Editing a nanobody against a bacterial dehydratase

The target, a putative bacterial pterin-4-alpha-carbinolamine dehydratase: MARDTTKLTSEELYRFLGRYPLWKHEEGMLRRTYEAPNFLAGIEFVNRLAKVAEAADHHPDIDIRWRKVTLALVTHDAGGITSRDTELAAEADSLFAQVAVAS

The starting nanobody: QVQLQESGGGLVQPGGSLRLSCAASGSVSDIFLQGWYRQDPGKGRELVALIDTDGSTDYAGSVKGRFTISRDNAKNTVYLEMSSLKPEDTAVYYCNAERRVSETDDERFWGQGTQVTVSS

In silico complex, binder last:
């Protein structure tokens, strides 16, 4: 089946931003910086995220500065933000919550 | 810059009601979304209710039917009417506003918070 490359409506984007208030709409992308409890937790988060991104065939920009991991998401084929971006962003939040509390 | 000030919090018995207010000042044009969030100490902020410029609303499942968000445009103030309050509603409540900077960029503003405590 064809991938969903339809840009979100303004209403859809705004509801995502309200539901996920640590994500920002900047430079046409969804962006969030995660602060991990330590460097290795940040790397573990990235490793888990990478597997999900590969399975979805949709990949964020990832910037790692010590224990801060910044993700940026956009669907370039659509020229904007699509449900592929918001779904991966929500998954990233879930993955980070698991890493941040894992002992 | 947008400044948001919450008020109306306090101590209330279970089953009681409160009205929270969020007054906006500063550069309030182009605000497209406002909302209420709540936070327990040491936890992330969770959505309570949203209202957009068309008056469309959205609520967290845990408060649907008990809380109502509304806006008074003349006063630049957003309200949260809370009824049938439960102990689990105890939290610091924050208002939020999002302002459109451009087609590709938005800004987010938060208030300083108001405490709501639901206890016998």
């Amino acid at each position: 089946m064809a991938r969903d490359t339809t840009k979100l409506t303004s209403e859809e984007l705004y509801r995502f931003l309200g539901r996920y208030p640590l994500w920002k709409h900047e430079e046409g992308m969804l962006r969030r910086t995660y602060e991990a409890p330590n460097f290795l937790a940040g790397i573990e988060f990235v490793n888990r995220l990478a597997k999900v991104a590969e399975a979805a065939d949709h990949h964020p920009d990832i910037d790692i500065r010590w224990r801060k991991v910044t993700l940026a998401l956009v669907t370039h084929d659509a020229g904007g933000i699509t449900s592929r971006d918001t779904e991966l962003a929500a998954e990233a939040d879930s993955l980070f919550a698991q890493v941040a509390v894992a002992s | 810059q947008v400044q948001l000030q919450e008020s109306g919090g306090g101590l209330v018995q279970p089953g009681g009601s409160l009205r929270l207010s969020c007054a906006a000042s500063g550069s309030v044009s182009d605000i497209f979304l406002q909302g209420w969030y709540r936070q327990d100490p040491g936890k992330g902020r969770e959505l309570v209710a949203l209202i957009d410029t068309d008056g469309s609303t959205d609520y967290a499942g845990s408060v649907k039917g008990r809380f109502t968000i509304s806006r008074d445009n003349a006063k630049n103030t957003v309200y949260l009417e809370m009824s049938s309050l439960k102990p689990e509603d105890t939290a610091v409540y924050y208002c939020n506003a999002e302002r459109r900077v451009s087609e590709t960029d938005d800004e987010r503003f938060w208030g300083q918070g108001t405490q709501v405590t639901v206890s016998s």

The site on the target combines a helical face bearing E11, Y14, R15, L17, G18 and R19, a loop from Y20 to W23, and a strand, H25 and E26, that runs into a loop at E27 and G28. The binder's CDR1 and CDR2 meet the helix, its framework touches G18, R19 and P21, and its CDR3 extends from the helix along the strand. Numbering is sequential along each chain, not by an antibody scheme. All structures here are modeled, so every effect on binding is a prediction rather than a measurement.

Round 1 makes four edits: T to N at position 57, R to I at 100, T to R at 104 and R to Y at 108. Together they are expected to reduce affinity sharply. The original binder grazes target R15 with T57, hydrogen bonds to target Y14 with R100, pairs with the target backbone through T104, and reaches the backbone of target L17, P21 and W23 with R108. The variant cannot be placed reliably, and no single edit can be blamed. The starting nanobody remains the best design so far.

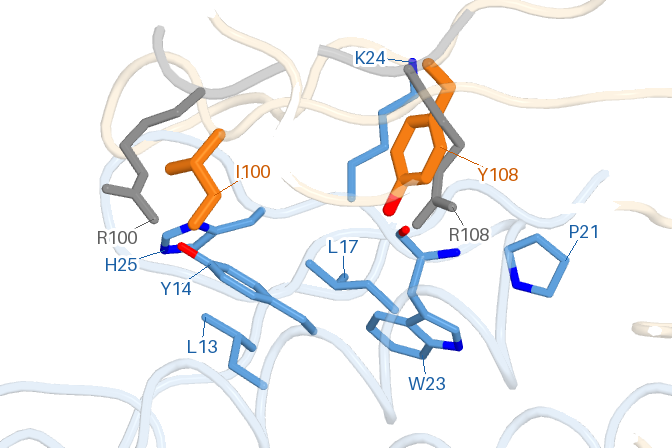
R to Y at 108 and R to I at 100, overlaid on the earlier pose near target Y14, L17, P21 and W23, with old side chains gray, new ones orange and target residues blue. Dashes in these pictures mark polar contacts in a single prediction; the text goes by what most predictions agree on, which may be fewer bonds.

Round 2 changes R to E at position 100, in CDR3. The prediction is about level, and the edit is set aside. Binder R100 touches and hydrogen bonds to target Y14, whereas the glutamate makes no lasting contact. The arginine therefore seems to contribute little.

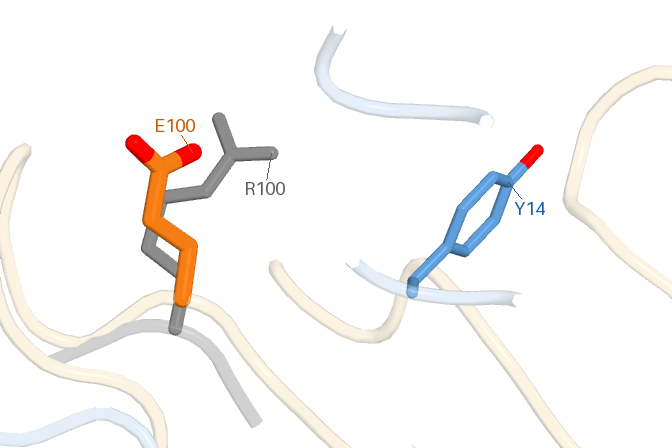
R to E at 100, beside target Y14.

Round 3 tries D to I at position 105, also in CDR3, and comes out far behind in the prediction. Binder D105 rests against target E26 and hydrogen bonds to the backbone of E27. With isoleucine, no dependable binding mode emerges. A branched hydrocarbon may be a poor neighbor for this polar stretch.

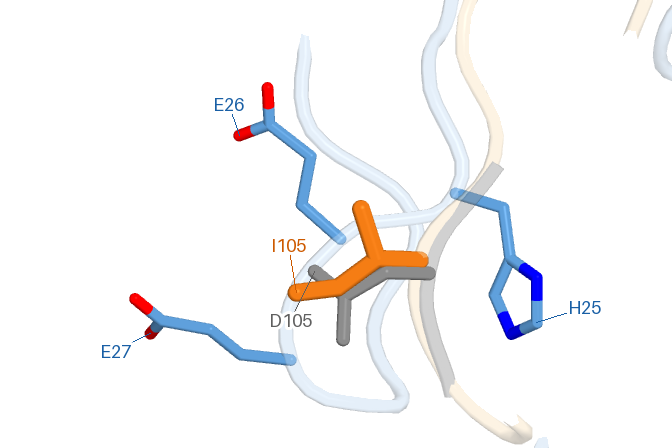
D to I at 105, overlaid on the earlier pose near target H25, E26 and E27.

In round 4, the edit is L to T at position 50, in CDR2. It is expected to reduce affinity greatly. Binder L50 lies over target G18, and the threonine variant has no well-defined placement. Glycine leaves the helix surface open, so leucine plausibly fills a space that the shorter, more polar threonine cannot.

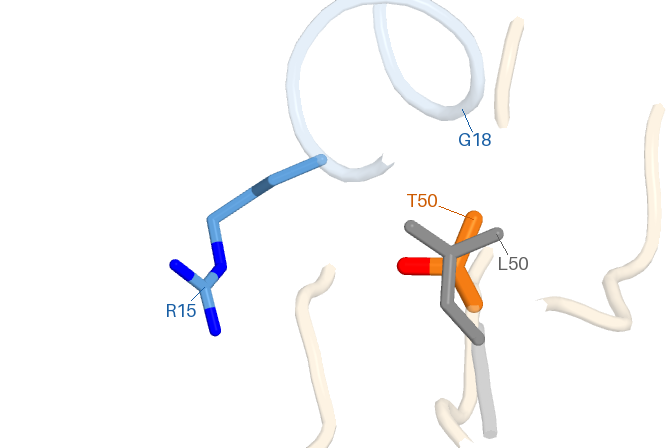
L to T at 50, with target R15 and G18.

Round 5 changes R to M at position 108, in CDR3, and the variant falls far behind in the prediction. Binder R108 touches target L17 and P21 and hydrogen bonds to the backbone of L17, P21 and W23. Methionine is long and flexible too, but its side chain cannot donate hydrogen bonds, which may be why the modeled complex becomes uncertain.

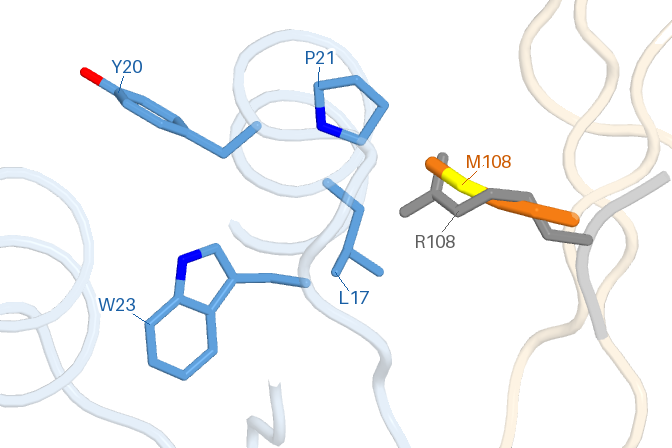
R to M at 108, among target L17, Y20, P21 and W23.

Round 6 tests D to L at position 105. A large reduction in affinity is expected. In place of the aspartate's contacts with target E26 and E27, there is again no trustworthy pose. Leucine branches farther from the backbone than isoleucine does, so their shared oily character is a likelier problem than the branch point.

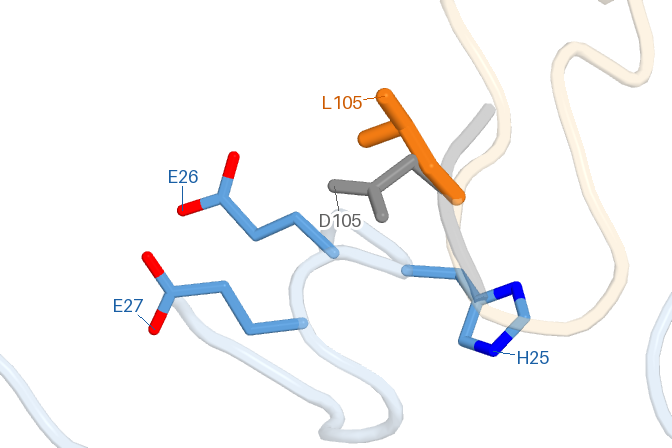
D to L at 105, near target H25, E26 and E27.

Round 7 pairs R to Q at position 100 with D to S at 106. Predicted affinity hardly moves, and neither edit is kept. Binder Q100 still hydrogen bonds to target Y14, though it no longer leans on it. Binder S106 loses the aspartate's side-chain contacts with target H25 but preserves the backbone-to-backbone bond, which may be the more important link.

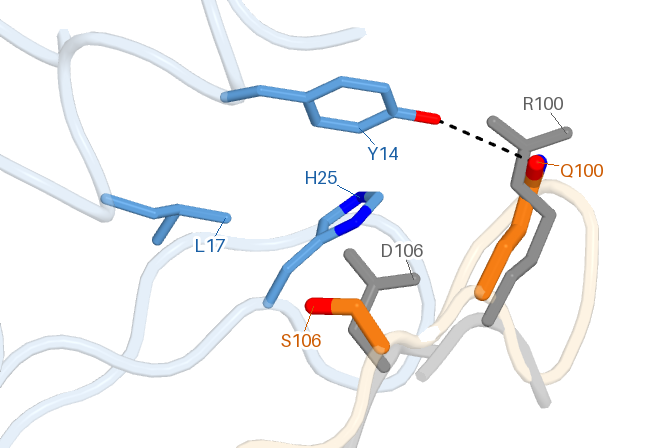
D to S at 106 and R to Q at 100, with target Y14, L17 and H25.

Round 8 makes the edit D to S at position 58, in CDR2. It comes out well behind in the prediction, by a large margin. Binder D58 forms salt bridges with target R15 and R19, neighbors on one face of the helix. Serine is short and neutral, and the variant finds no convincing placement, suggesting that these salt bridges anchor the binder.

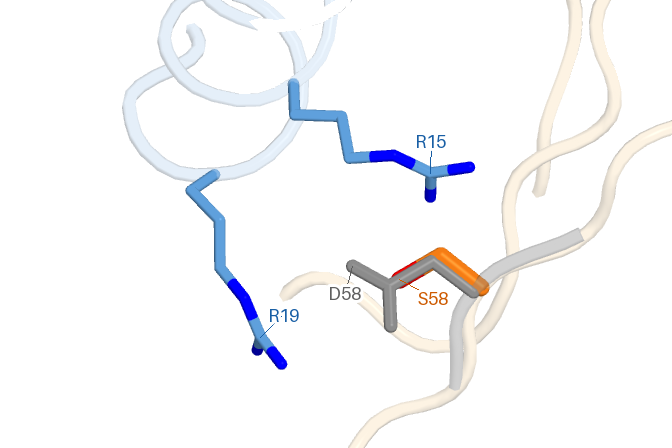
D to S at 58, overlaid on the earlier pose beside target R15 and R19.

Round 9 combines T to E at position 57 with D to H at 105. The predicted result is essentially a tie, so both are left out. Binder E57 only brushes target R15, as threonine did. Binder H105 stays against target E26 without the hydrogen bond to E27, and binder T104 loses some contact with E27. Position 105 apparently can do without that bond, and a polar ring is tolerated in this pairing.

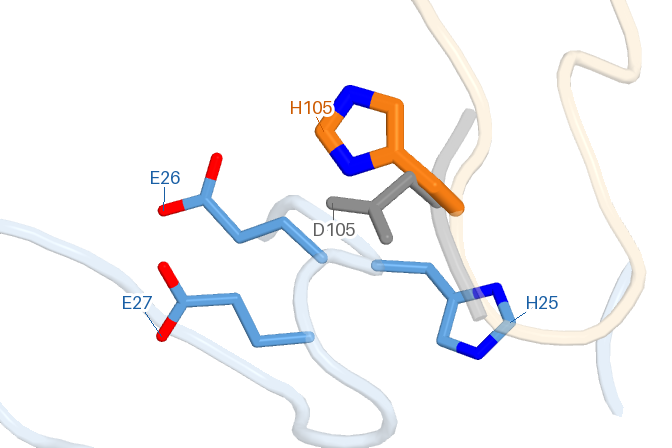
D to H at 105, alongside target H25, E26 and E27.

Round 10 brings F to G at position 32, T to Y at 104, D to E at 105 and R to S at 108. The set is expected to reduce affinity severely. Binder F32, in CDR1, had rested on target Y14, while the other positions held the target's strand and adjoining loops. The new pose is unreliable. Losing binder R108 could be enough, given round 5, but the effects cannot be separated.

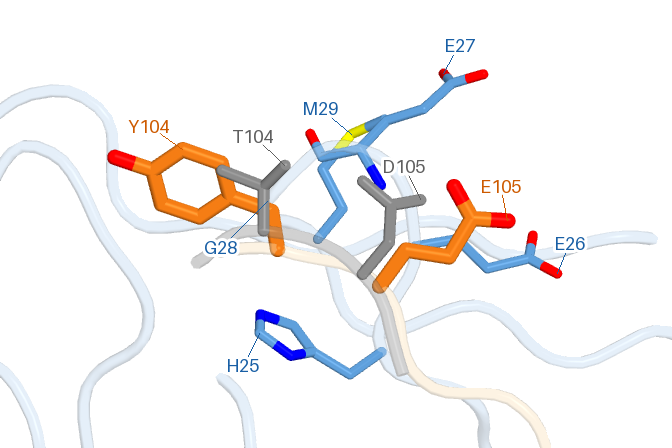
T to Y at 104 and D to E at 105, overlaid on the earlier pose along target H25 to M29.

Round 11 tries R to W at position 108, which lands far behind in the prediction. No clear binding mode replaces the one in which arginine reaches target L17, P21 and W23. Tryptophan offers surface and a hydrogen bond donor, but its rigid ring probably cannot reproduce the spread of bonds from arginine's guanidinium group.

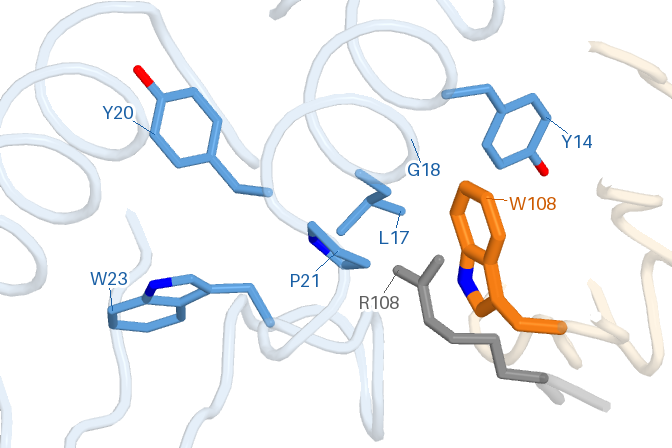
R to W at 108, surrounded by target L17, Y20, P21 and W23.

Round 12 changes D to E at position 58. This edit is expected to enhance affinity. Binder E58 keeps the salt bridges to target R15 and R19 and also settles against R19. The extra methylene seems to add close contact while preserving the charge. This variant becomes the best design so far.

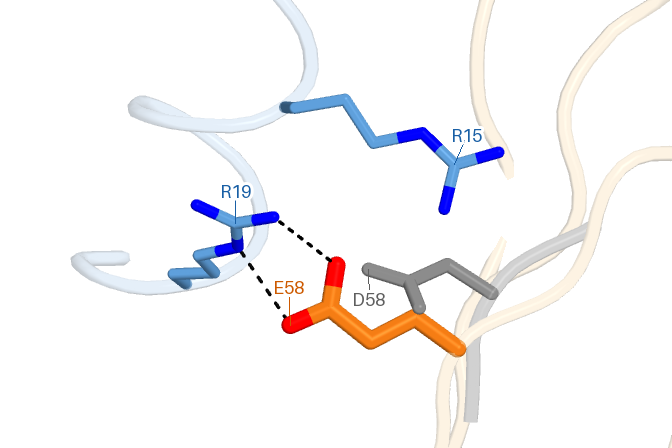
D to E at 58, with target R15 and R19.

Round 13 joins R to E at position 100 with D to S at 106, and the pair comes out ahead in the prediction. Binder E100 hydrogen bonds to target Y14 without the arginine's wider contact, and binder S106 keeps only the backbone pairing with target H25. These contacts do not explain the gain. Similar edits were neutral in rounds 2 and 7, so the combination, or the presence of binder E58, may matter. Both edits are carried forward.

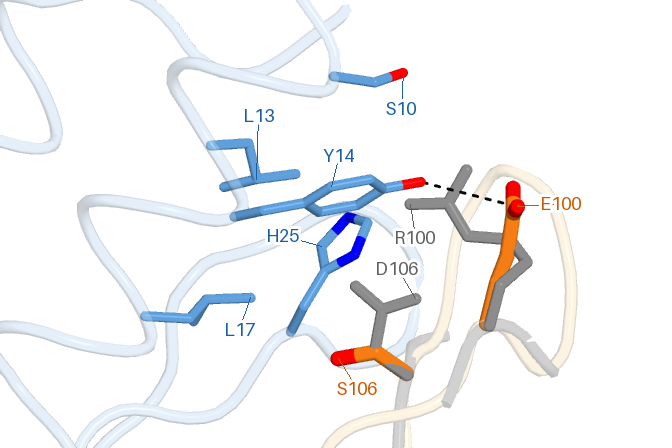
D to S at 106 and R to E at 100, near target Y14, L17 and H25.

Round 14 introduces S to Y at position 106 and R to W at 108. Affinity is expected to be much reduced. Binder S106 had paired with target H25 and binder R108 had held the backbone around target P21, but the variant cannot be positioned with any certainty. The tryptophan alone had a similar effect in round 11, so we learn little about the tyrosine.

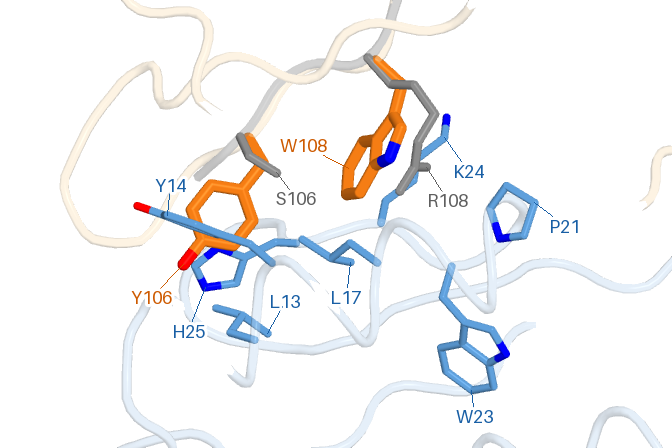
R to W at 108 and S to Y at 106, overlaid on the earlier pose near target L17, P21, W23 and H25.

Round 15 makes the edit E to I at position 98, in CDR3. The prediction puts it ahead. Binder E98 touches target L17, while isoleucine touches both L17 and Y14. Nearby, binder L33 gains contact with Y14, and binder S106 gains hydrogen bonds to target Y14 and H25. A hydrocarbon probably suits this nonpolar patch better than a carboxylate, which is costly to strip of water. The isoleucine joins the best design so far.

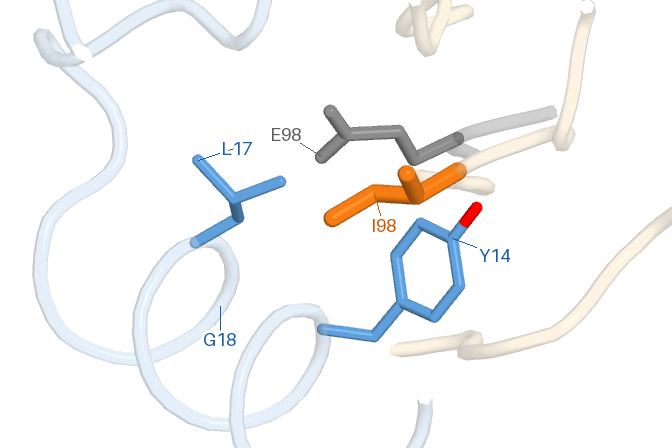
E to I at 98, facing target Y14, L17 and G18.

Round 16 tests E to Q at position 58, and a steep reduction in affinity is expected. Binder Q58 still touches target R15 but loses the salt bridges to R15 and R19, along with the close contact with R19. Binder D52 also loses its salt bridge to R15. Glutamine is nearly the same shape as glutamate, so this comparison points to charge as the requirement. Glutamate stays.

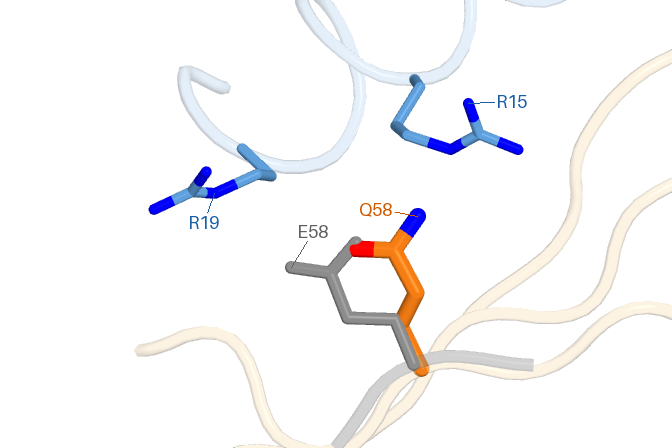
E to Q at 58, beside target R15 and R19.

Round 17 changes D to N at position 30, F to V at 32, T to Y at 104 and D to S at 105. The group is expected to enhance affinity. Binder position 30 has no regular contact before or after, and V32 takes over the phenylalanine's contact with target Y14. Binder Y104 keeps the threonine's backbone bonds to target H25, E27 and G28, while S105 merely skims H25 and E26. At target Y14, binder E100 gains contact as I98 and S106 lose theirs. Removing two acids may suit a site bearing target E26 and E27, but no edit can be credited individually. All four are kept.

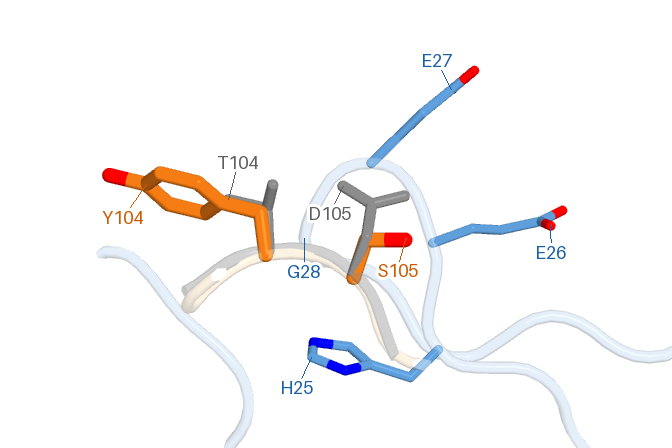
T to Y at 104 and D to S at 105, along target H25, E26, E27 and G28.

Round 18 tries Y to L at position 104. The prediction is about even, and tyrosine is retained. Binder L104 makes the same backbone bonds to target H25, E27 and G28 and the same contact with G28, which suggests that this position works mainly through its main chain. A close approach between binder D52 and target E11, both negative, disappears without evident benefit.

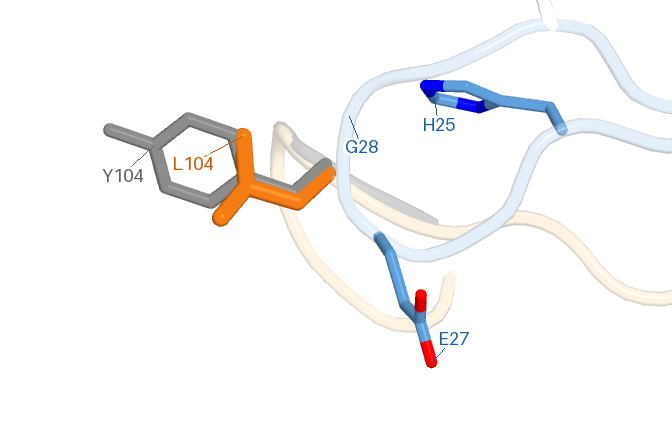
Y to L at 104, with target H25, E27 and G28.

The best design overall is the one from round 17: QVQLQESGGGLVQPGGSLRLSCAASGSVSNIVLQGWYRQDPGKGRELVALIDTDGSTEYAGSVKGRFTISRDNAKNTVYLEMSSLKPEDTAVYYCNAIREVSEYSSERFWGQGTQVTVSS

It carries N30, V32, E58, I98, E100, Y104, S105 and S106. It comes out far ahead of the starting nanobody in the prediction, with a confidently modeled interface.

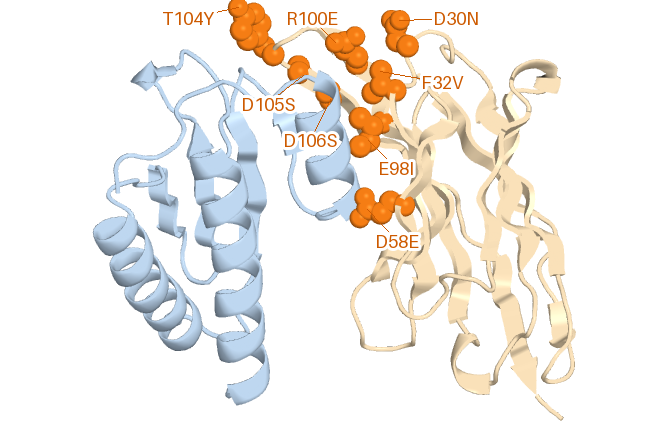
The whole final complex, with the target pale blue, the binder pale orange and side chains that differ from the start as orange spheres.

For this target, the predictions favor a binder with an acid at position 58, preferably glutamate, to bridge target R15 and R19, and arginine at 108 to bond to the backbone of target L17, P21 and W23. They favor nonpolar side chains on the helix: leucine at 50 over target G18 and isoleucine at 98 against target L17. Binder V32, L33 and E100 gather at target Y14, with position 100 accepting several polar residues. Framework Y37, L47 and W110 also contact the target, though they are untested.

Along the target's strand, the predictions favor keeping the backbone pairing of binder positions 104 and 106. Threonine, tyrosine and leucine all fit at 104, and serine serves at 105 and 106. They argue against neutralizing 58, replacing the arginine at 108, shortening 50 to threonine, or putting isoleucine or leucine at 105.